# Stepwise redesign of an antibody Fv against an XRE family transcriptional regulator

The target was an XRE family transcriptional regulator from Priestia, a member of a family known for helix-turn-helix DNA binding; the chain used may be one domain of it. The binder was an antibody Fv. All structures and outcomes here were computed, and no effect described has been confirmed at the bench.

Target: MLWQEKAKTKLGKFLHKYDIPQSELHKWTNKYVSQTMISRMCVEKEYTPTTDKVNAILKALRKYVDNDVTYEDFWM

Starting design: VH: EVQLQQSGAELVRPGALVKLSCKASGFTITKHRIHWVKQRPEQGLEWIGWIFPSNGHTIYDPRFRGKASITADTSSNTAYLQLSSLTSEDAAVYYCATEQKGSVLSLAYWGQGTTLTVSA VL: DIQMTQSPSSLFASLGGKVTITCKASQDDDNLIAWFQHKPGKGPRLLIHYNSELAPGIPSRFSGSGSGRDYSFSISNLEPEDIATYYCLQFHDPPTFGGGTKLEIK

Residues are numbered sequentially along each chain shown. In the starting model, the heavy chain lay along target Lys17, Tyr18 and Asp19 and reached Val65 and Asp66. Its CDR-H3 residues Val104 and Leu105 packed against target Trp28, and Leu105 also met target Tyr64. On the light chain, Tyr50 hydrogen-bonded to target Glu24, Glu53 formed a salt bridge with target Lys27, and Asp29 formed one with target Lys63. Light-chain Leu32 packed on target Trp28 and Tyr64.

Each step made one or more swaps in the current lead, which was replaced only when the variant was predicted to bind better.

## 1. Heavy-chain Gly102Ser

Heavy-chain Gly102Ser was predicted to render the binder far less potent at binding the target than the starting design. Gly102, in CDR-H3, made only slight contact with target Pro21 and Glu24. The model found no dependable placement for the variant, so its new contacts cannot be read. Serine adds a side chain where glycine has none, and this tight spot may not have had room for it.

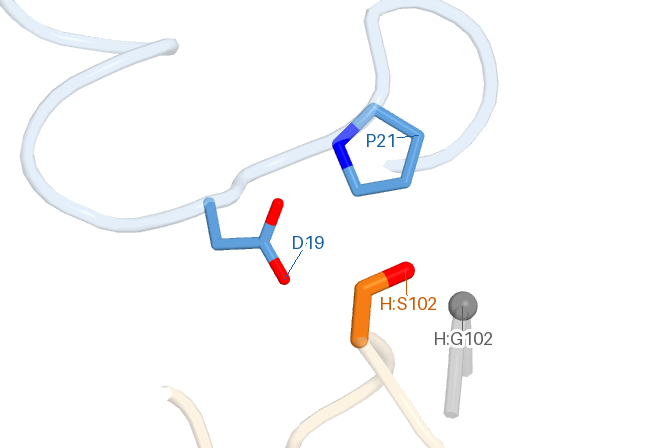
Close-up of heavy-chain Gly102Ser laid onto the earlier design's pose, with the old residue in gray, the new side chain in orange, and target Asp19 and Pro21 in blue. Only one of the repeated predictions is pictured each time, with dashes for its possible hydrogen bonds; the text counts only contacts that most of the models share.

## 2. Heavy-chain Lys101Leu/Val104Ala with light-chain Tyr50Val

This trio was predicted to leave the binder a much weaker one than the current lead. In CDR-H3, Lys101 had grazed target Asp19, while Val104 packed on target Trp28 and made a backbone hydrogen bond to target Glu24. Light-chain Tyr50, in CDR-L2, had bonded to Glu24 and packed on Glu24 and Lys27. No reliable pose emerged. Valine cannot replace tyrosine's hydrogen bond, which may have contributed, but the three effects cannot be separated.

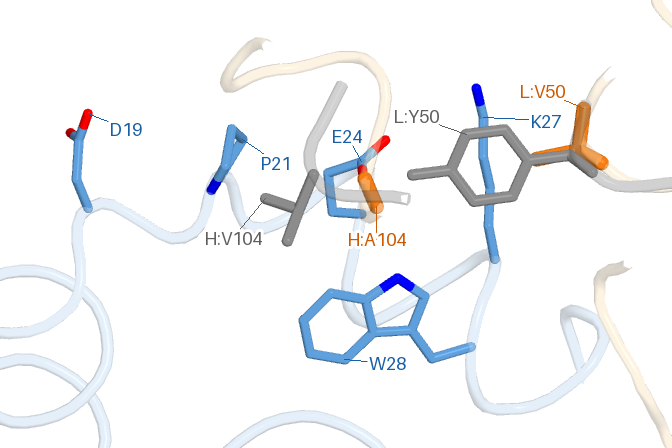
Close-up of heavy-chain Val104Ala and light-chain Tyr50Val laid onto the earlier design's pose, with target Asp19, Pro21, Glu24, Lys27 and Trp28.

## 3. Heavy-chain Val104Ser with light-chain Asp30Asn/Tyr50His

With these three swaps, the binder was predicted to bind the target far less tightly than the current lead. Val104 again lost its place beside target Trp28, and Tyr50 its place beside target Glu24 and Lys27. Light-chain Asp30, in CDR-L1, had packed on and hydrogen-bonded to target Asn30. The variant's position was too uncertain to show what replaced these contacts. Polar serine is a poorer partner than valine for an aromatic ring, a possible part of the loss.

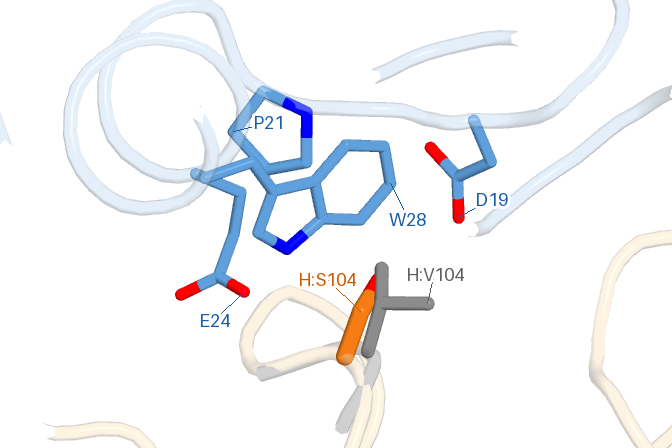
Close-up of heavy-chain Val104Ser, with target Asp19, Pro21, Glu24 and Trp28.

## 4. Light-chain Glu53Gln

In our computational screen, light-chain Glu53Gln was predicted to weaken binding relative to the current lead. Glu53, in CDR-L2, had formed a salt bridge with target Lys27. Glutamine is similar in size but uncharged, so loss of that charge pairing is the likeliest reason, although the variant's own pose was not settled.

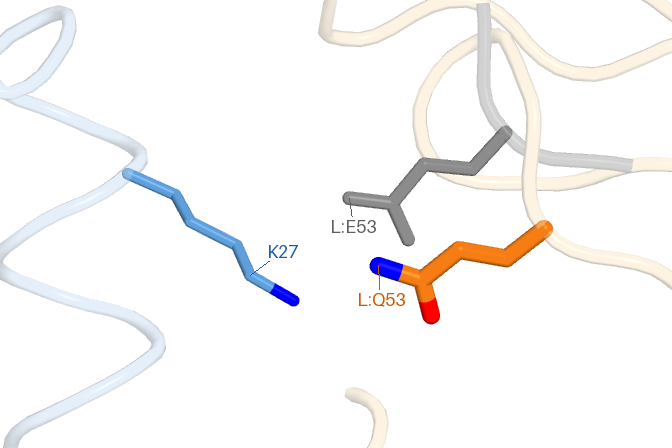
Close-up of light-chain Glu53Gln, with target Lys27.

## 5. Heavy-chain His57Arg with light-chain Leu32Lys

It seems from the predictions that this double variant would bind the target far less strongly than the current lead. His57, in CDR-H2, had packed on target Tyr18 and Asp66, with its side chain hydrogen-bonded to the backbone of Val65. Light-chain Leu32, in CDR-L1, had packed on target Trp28 and Tyr64. The new contacts could not be resolved. The pair added two positive charges to a binder facing target Lys63, which may have been unfavorable, but neither swap can be blamed alone.

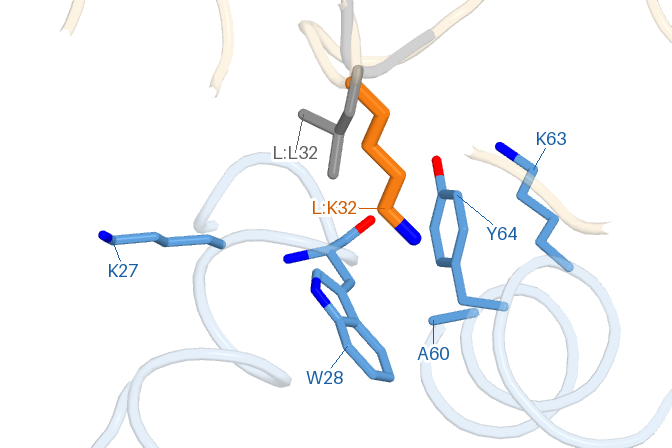
Close-up of light-chain Leu32Lys laid onto the earlier design's pose, with target Lys27, Trp28, Ala60, Lys63 and Tyr64.

## 6. Light-chain Asp93Ser

Light-chain Asp93Ser was predicted to render the binder less potent at binding the target than the current lead. Asp93, in CDR-L3, had hydrogen-bonded to target Asn67 and shared a backbone-to-backbone hydrogen bond with target Lys63. No trustworthy pose showed what serine did instead. Serine is shorter and neutral, so it probably suited this lysine-bearing surface less well.

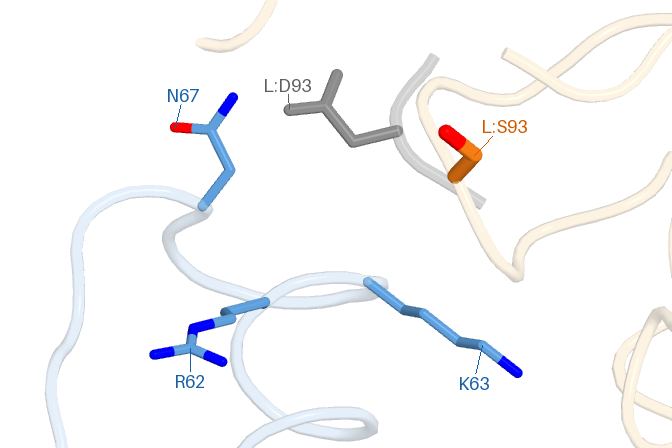
Close-up of light-chain Asp93Ser laid onto the earlier design's pose, with target Arg62, Lys63 and Asn67.

## 7. Light-chain Asp30Asn/Leu32Lys/His92Asp

This triple swap was predicted to leave the binder a stronger one than the current lead, and all three changes were carried forward. Asn30 still packed on target Asn30 but lost its hydrogen bond. Lys32 kept its packing on target Trp28, lost Tyr64, and gained hydrogen bonds to the backbone of Trp28 and to Asn30. In CDR-L3, His92 had merely packed on target Lys63, whereas Asp92 formed a salt bridge with it. That negative charge may also have offset the closeness of Lys32 to Lys63. The whole pose shifted, so individual credit remains open.

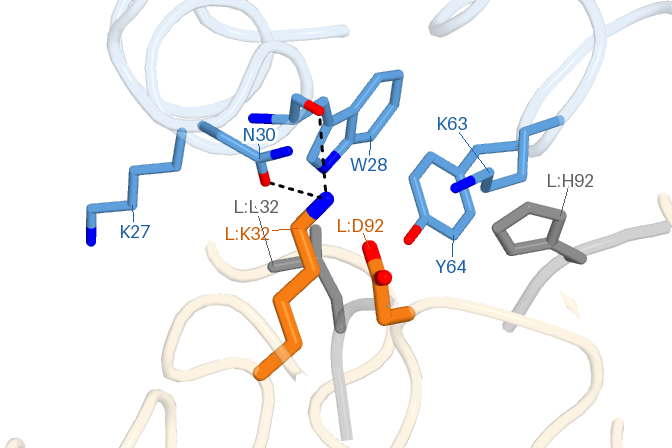
Close-up of light-chain Leu32Lys and His92Asp, with target Lys27, Trp28, Asn30, Lys63 and Tyr64.

## 8. Heavy-chain His57Tyr with light-chain Asp92His

With this pair, the binder was predicted to bind the target far less tightly than the current lead. In the shifted pose, His57 packed on target Asp66 and hydrogen-bonded to Asn67, while light-chain Asp92 held its salt bridge with target Lys63. The variant had no well-defined pose. Removing the negative charge opposite Lys63 is a plausible cause, though the tyrosine swap may have mattered too.

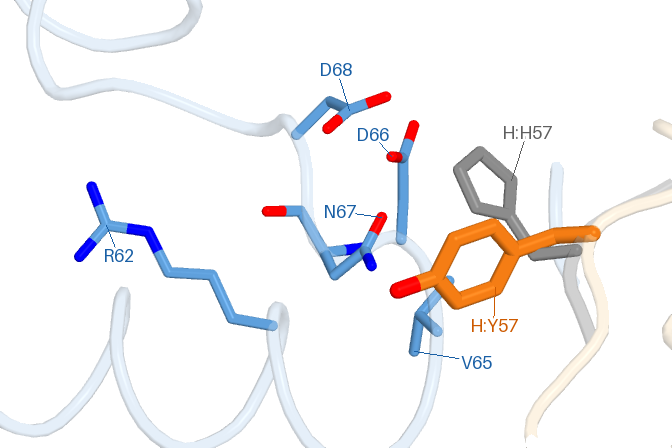
Close-up of heavy-chain His57Tyr laid onto the earlier design's pose, with target Arg62, Val65, Asp66, Asn67 and Asp68.

## 9. Heavy-chain Glu99Asn

In our computational screen, heavy-chain Glu99Asn was predicted to strengthen binding over the current lead, and Asn99 was retained. Neither residue, at the start of CDR-H3, made a lasting contact with the target. Elsewhere, heavy-chain Asn55 gained a hydrogen bond to target Tyr18 and light-chain Asp92 one to target Tyr64, while Asp92 lost its backbone hydrogen bond to Lys63 and Val104 its packing on Glu24. These mixed changes do not explain the gain.

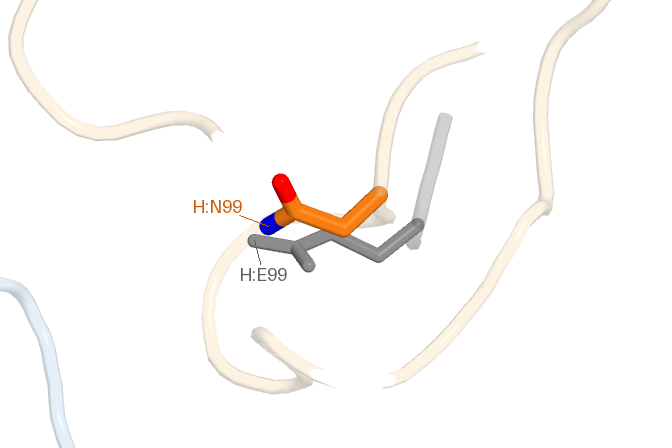
Close-up of heavy-chain Glu99Asn, where no target residue is close enough to be drawn.

## 10. Heavy-chain Ser103Asn with light-chain Lys32Arg/Tyr50Phe

It seems from the predictions that this triple variant would bind the target far less strongly than the current lead. Residue 103, in CDR-H3, grazed target Glu24 before and after. Arg32 hydrogen-bonded to target Tyr64 and the backbone of Trp28, but lost the bond to Asn30. Phe50 gave up the contacts with Glu24 and Lys27 and packed on target Lys31 instead. Phenylalanine lacks tyrosine's hydroxyl, which may account for part of the loss. The heavy-chain Lys31 salt bridge with target Asp19 also disappeared.

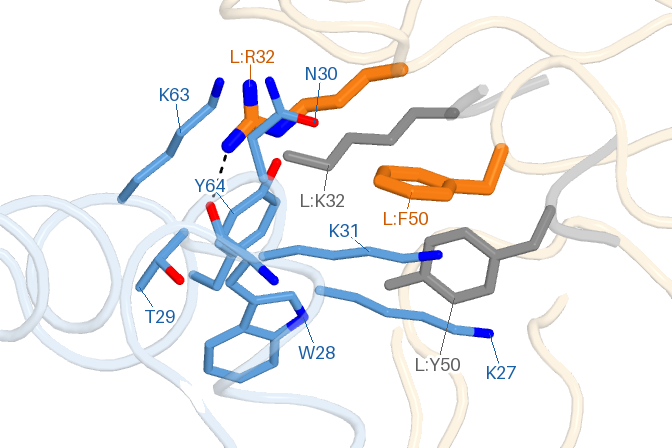
Close-up of light-chain Lys32Arg and Tyr50Phe, with target Lys27, Trp28, Thr29, Asn30, Lys31, Lys63 and Tyr64.

## 11. Heavy-chain Val104Pro

Heavy-chain Val104Pro was predicted to render the binder neither clearly more nor less potent at binding the target than the current lead, which kept Val104. Valine had packed on target Trp28; proline covered Trp28, Pro21 and Glu24. Both are compact and nonpolar, which may be why the swap was tolerated. The wider contact brought no clear predicted benefit.

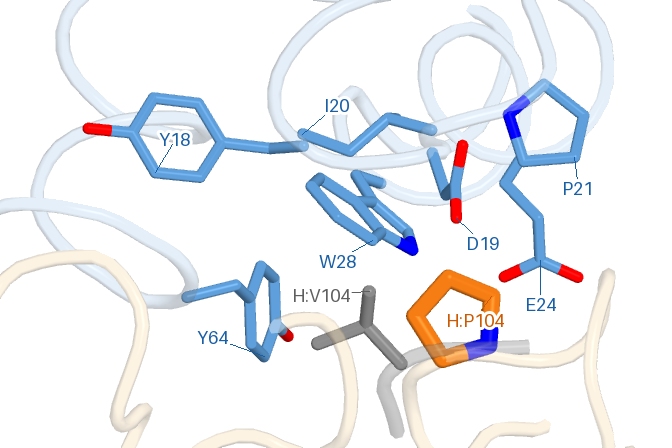
Close-up of heavy-chain Val104Pro, with target Tyr18, Asp19, Ile20, Pro21, Glu24, Trp28 and Tyr64.

## 12. Heavy-chain Val104Ile with light-chain Tyr50Glu

This pair was predicted to leave the binder a much weaker one than the current lead. Ile104 kept its packing on target Trp28 and added Tyr64 and a backbone hydrogen bond to Glu24. Light-chain Glu50 gained a salt bridge with target Lys27, but Glu53 lost its own. Glu50 also sat near target Glu24, where like charges should repel, a likely though unisolated cause.

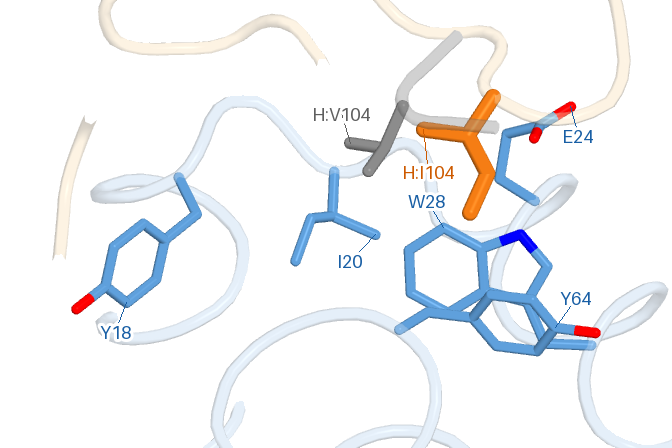
Close-up of heavy-chain Val104Ile, with target Tyr18, Ile20, Glu24, Trp28 and Tyr64.

## 13. Heavy-chain His57Arg/Val104Pro

With this pair, the binder was predicted to bind the target more tightly than the current lead, and both swaps were carried forward. His57 had packed on target Asn67; the Arg57 side chain hydrogen-bonded to the backbone of target Arg62 and Lys63. Pro104 again covered Pro21, Glu24 and Trp28. Since proline alone had made no clear difference, arginine's new hydrogen bonds probably helped. The gain came despite the loss of the Lys31 salt bridge with target Asp19 and some packing by heavy-chain Trp50 and Phe52.

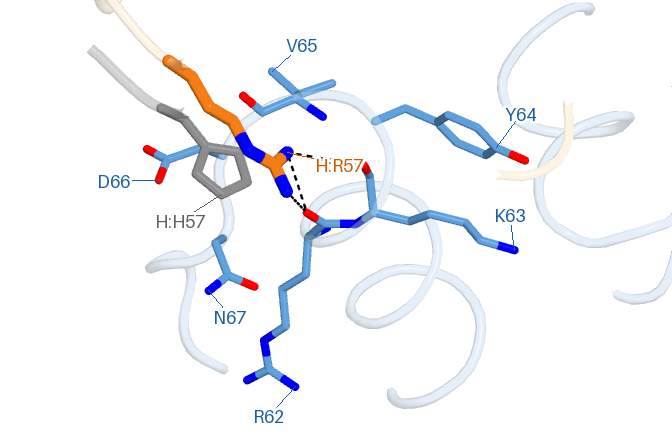
Close-up of heavy-chain His57Arg, with target Arg62, Lys63, Tyr64, Val65, Asp66 and Asn67.

## 14. Heavy-chain Leu105Asp with light-chain Tyr50Ser

In our computational screen, this pair was predicted to weaken binding greatly relative to the current lead. Leu105, in CDR-H3, had packed on target Trp28 and Tyr64. Light-chain Tyr50 had hydrogen-bonded to target Glu24 and Trp28 and packed on Glu24 and Lys27. The variant's pose was unclear. Placing a charge where leucine met two aromatic residues is a plausible cause, but this pair alone cannot separate the swaps.

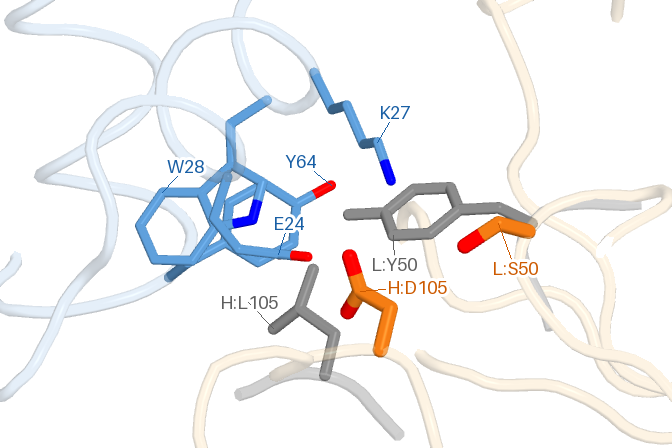
Close-up of light-chain Tyr50Ser and heavy-chain Leu105Asp laid onto the earlier design's pose, with target Glu24, Lys27, Trp28 and Tyr64.

## 15. Heavy-chain Lys101Ala with light-chain Lys32Leu

It seems from the predictions that this double variant would bind the target less strongly than the current lead. Lys101 had only skimmed target Asp19, and Ala101 made no lasting contact. Light-chain Leu32 packed on target Tyr64 but could not replace lysine's hydrogen bonds to Asn30, Tyr64 and the backbone of Trp28. That loss probably outweighed relief from the nearby charge of Lys63, and other contacts gained by the heavy chain did not rescue the variant.

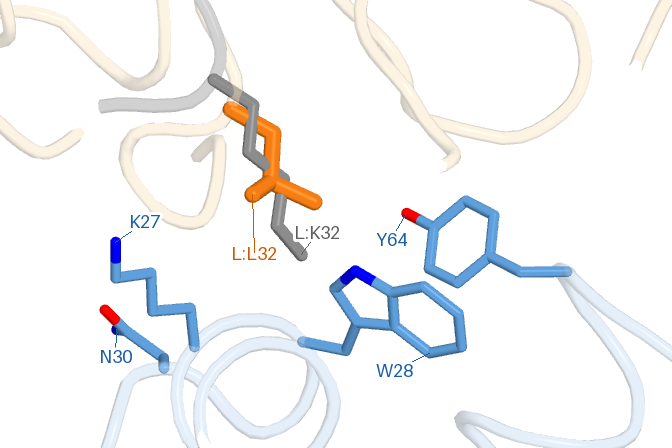
Close-up of light-chain Lys32Leu, with target Lys27, Trp28, Asn30 and Tyr64.

## 16. Heavy-chain Leu105Asp

Heavy-chain Leu105Asp was predicted to render the binder far less potent at binding the target than the current lead. Asp105 still packed on target Trp28 and hydrogen-bonded to it, but lost Tyr64 and sat near Glu24. Light-chain Tyr50 also lost its contacts with Glu24 and its hydrogen bond to Trp28. Repulsion between the two acids probably contributed. Here the swap stood alone, so its harm did not depend on a second change.

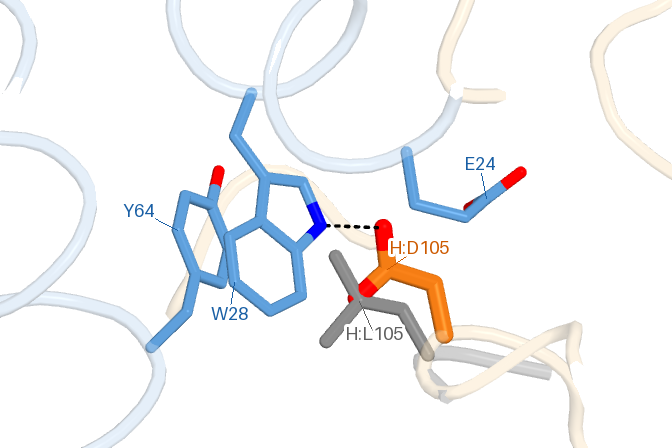
Close-up of heavy-chain Leu105Asp, with target Glu24, Trp28 and Tyr64.

## 17. Heavy-chain Phe52Tyr/Pro104Ala with light-chain Tyr50His

This trio was predicted to leave the binder a much weaker one than the current lead. Phe52, in CDR-H2, had packed on target Tyr18; Pro104 had covered Pro21, Glu24 and Trp28; and light-chain Tyr50 had engaged Glu24, Lys27 and Trp28. No dependable pose was obtained. Alanine offers less nonpolar surface than proline, which may have hurt, but the shares of the three swaps are unknown.

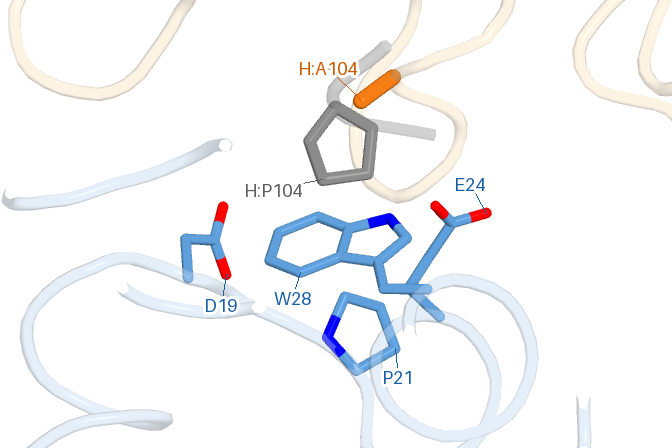
Close-up of heavy-chain Pro104Ala laid onto the earlier design's pose, with target Asp19, Pro21, Glu24 and Trp28.

## 18. Heavy-chain Pro104Gln

With heavy-chain Pro104Gln, the binder was predicted to bind the target far less tightly than the current lead. The Gln104 side chain hydrogen-bonded to the backbone of target Tyr18 and Asp19, but the packing on Pro21, Glu24 and Trp28 was gone. A polar side chain was probably a poor exchange for proline's nonpolar contact here.

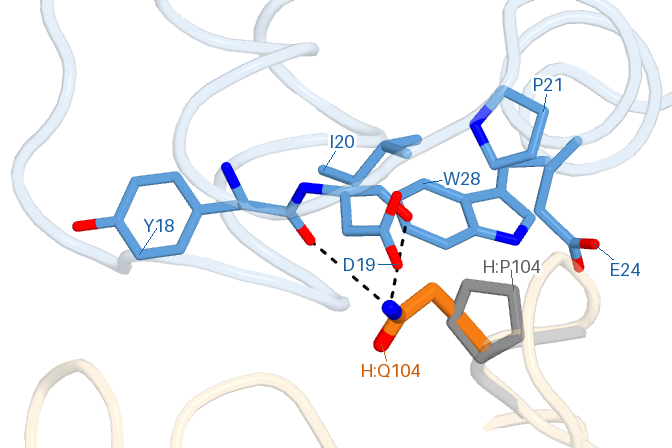
Close-up of heavy-chain Pro104Gln, with target Tyr18, Asp19, Ile20, Pro21, Glu24 and Trp28.

## The final design and what this target wants

The best design overall was the lead from step 13, carrying heavy-chain His57Arg, Glu99Asn and Val104Pro and light-chain Asp30Asn, Leu32Lys and His92Asp. It was predicted to bind far more strongly than the starting design.

Final design: VH: EVQLQQSGAELVRPGALVKLSCKASGFTITKHRIHWVKQRPEQGLEWIGWIFPSNGRTIYDPRFRGKASITADTSSNTAYLQLSSLTSEDAAVYYCATNQKGSPLSLAYWGQGTTLTVSA VL: DIQMTQSPSSLFASLGGKVTITCKASQDDNNKIAWFQHKPGKGPRLLIHYNSELAPGIPSRFSGSGSGRDYSFSISNLEPEDIATYYCLQFDDPPTFGGGTKLEIK

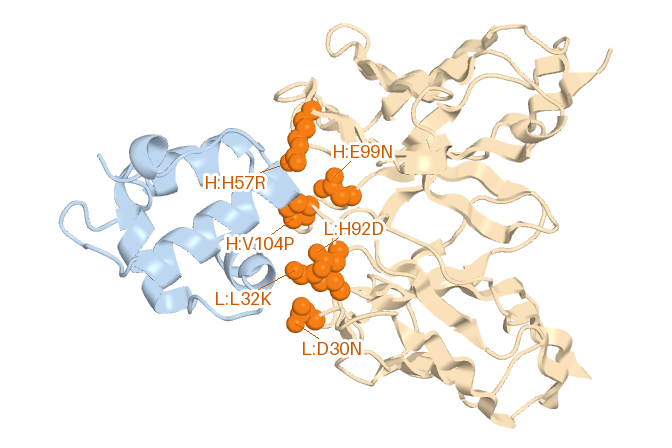
The whole final complex, with the target in pale blue, the binder in pale orange, and the side chains that differ from the start as orange spheres.

The predictions favor a nonpolar CDR-H3 tip against target Trp28. Heavy-chain position 105 wants leucine, and aspartate there was harmful on its own. Position 104 accepted valine or proline about equally; glutamine was clearly poor, while alanine, serine and isoleucine failed only in company. Gly102 is best left alone.

Around target Lys27 and Lys63, the predictions favor acids on the light chain: Glu53 and Asp93 each lost ground when replaced singly, and Asp92 looked useful, though it was never tested alone. Lys32 seems to work through hydrogen bonds when Asp92 is present. Tyr50 is worth keeping beside target Glu24, since every variant that replaced it fared much worse, although always alongside other swaps. Adding an acid near Glu24 is best avoided.

At heavy-chain position 57, arginine appeared helpful in the later lead but not in its first pairing, so its value may depend on context. Asn99 was favored for reasons the contacts do not reveal.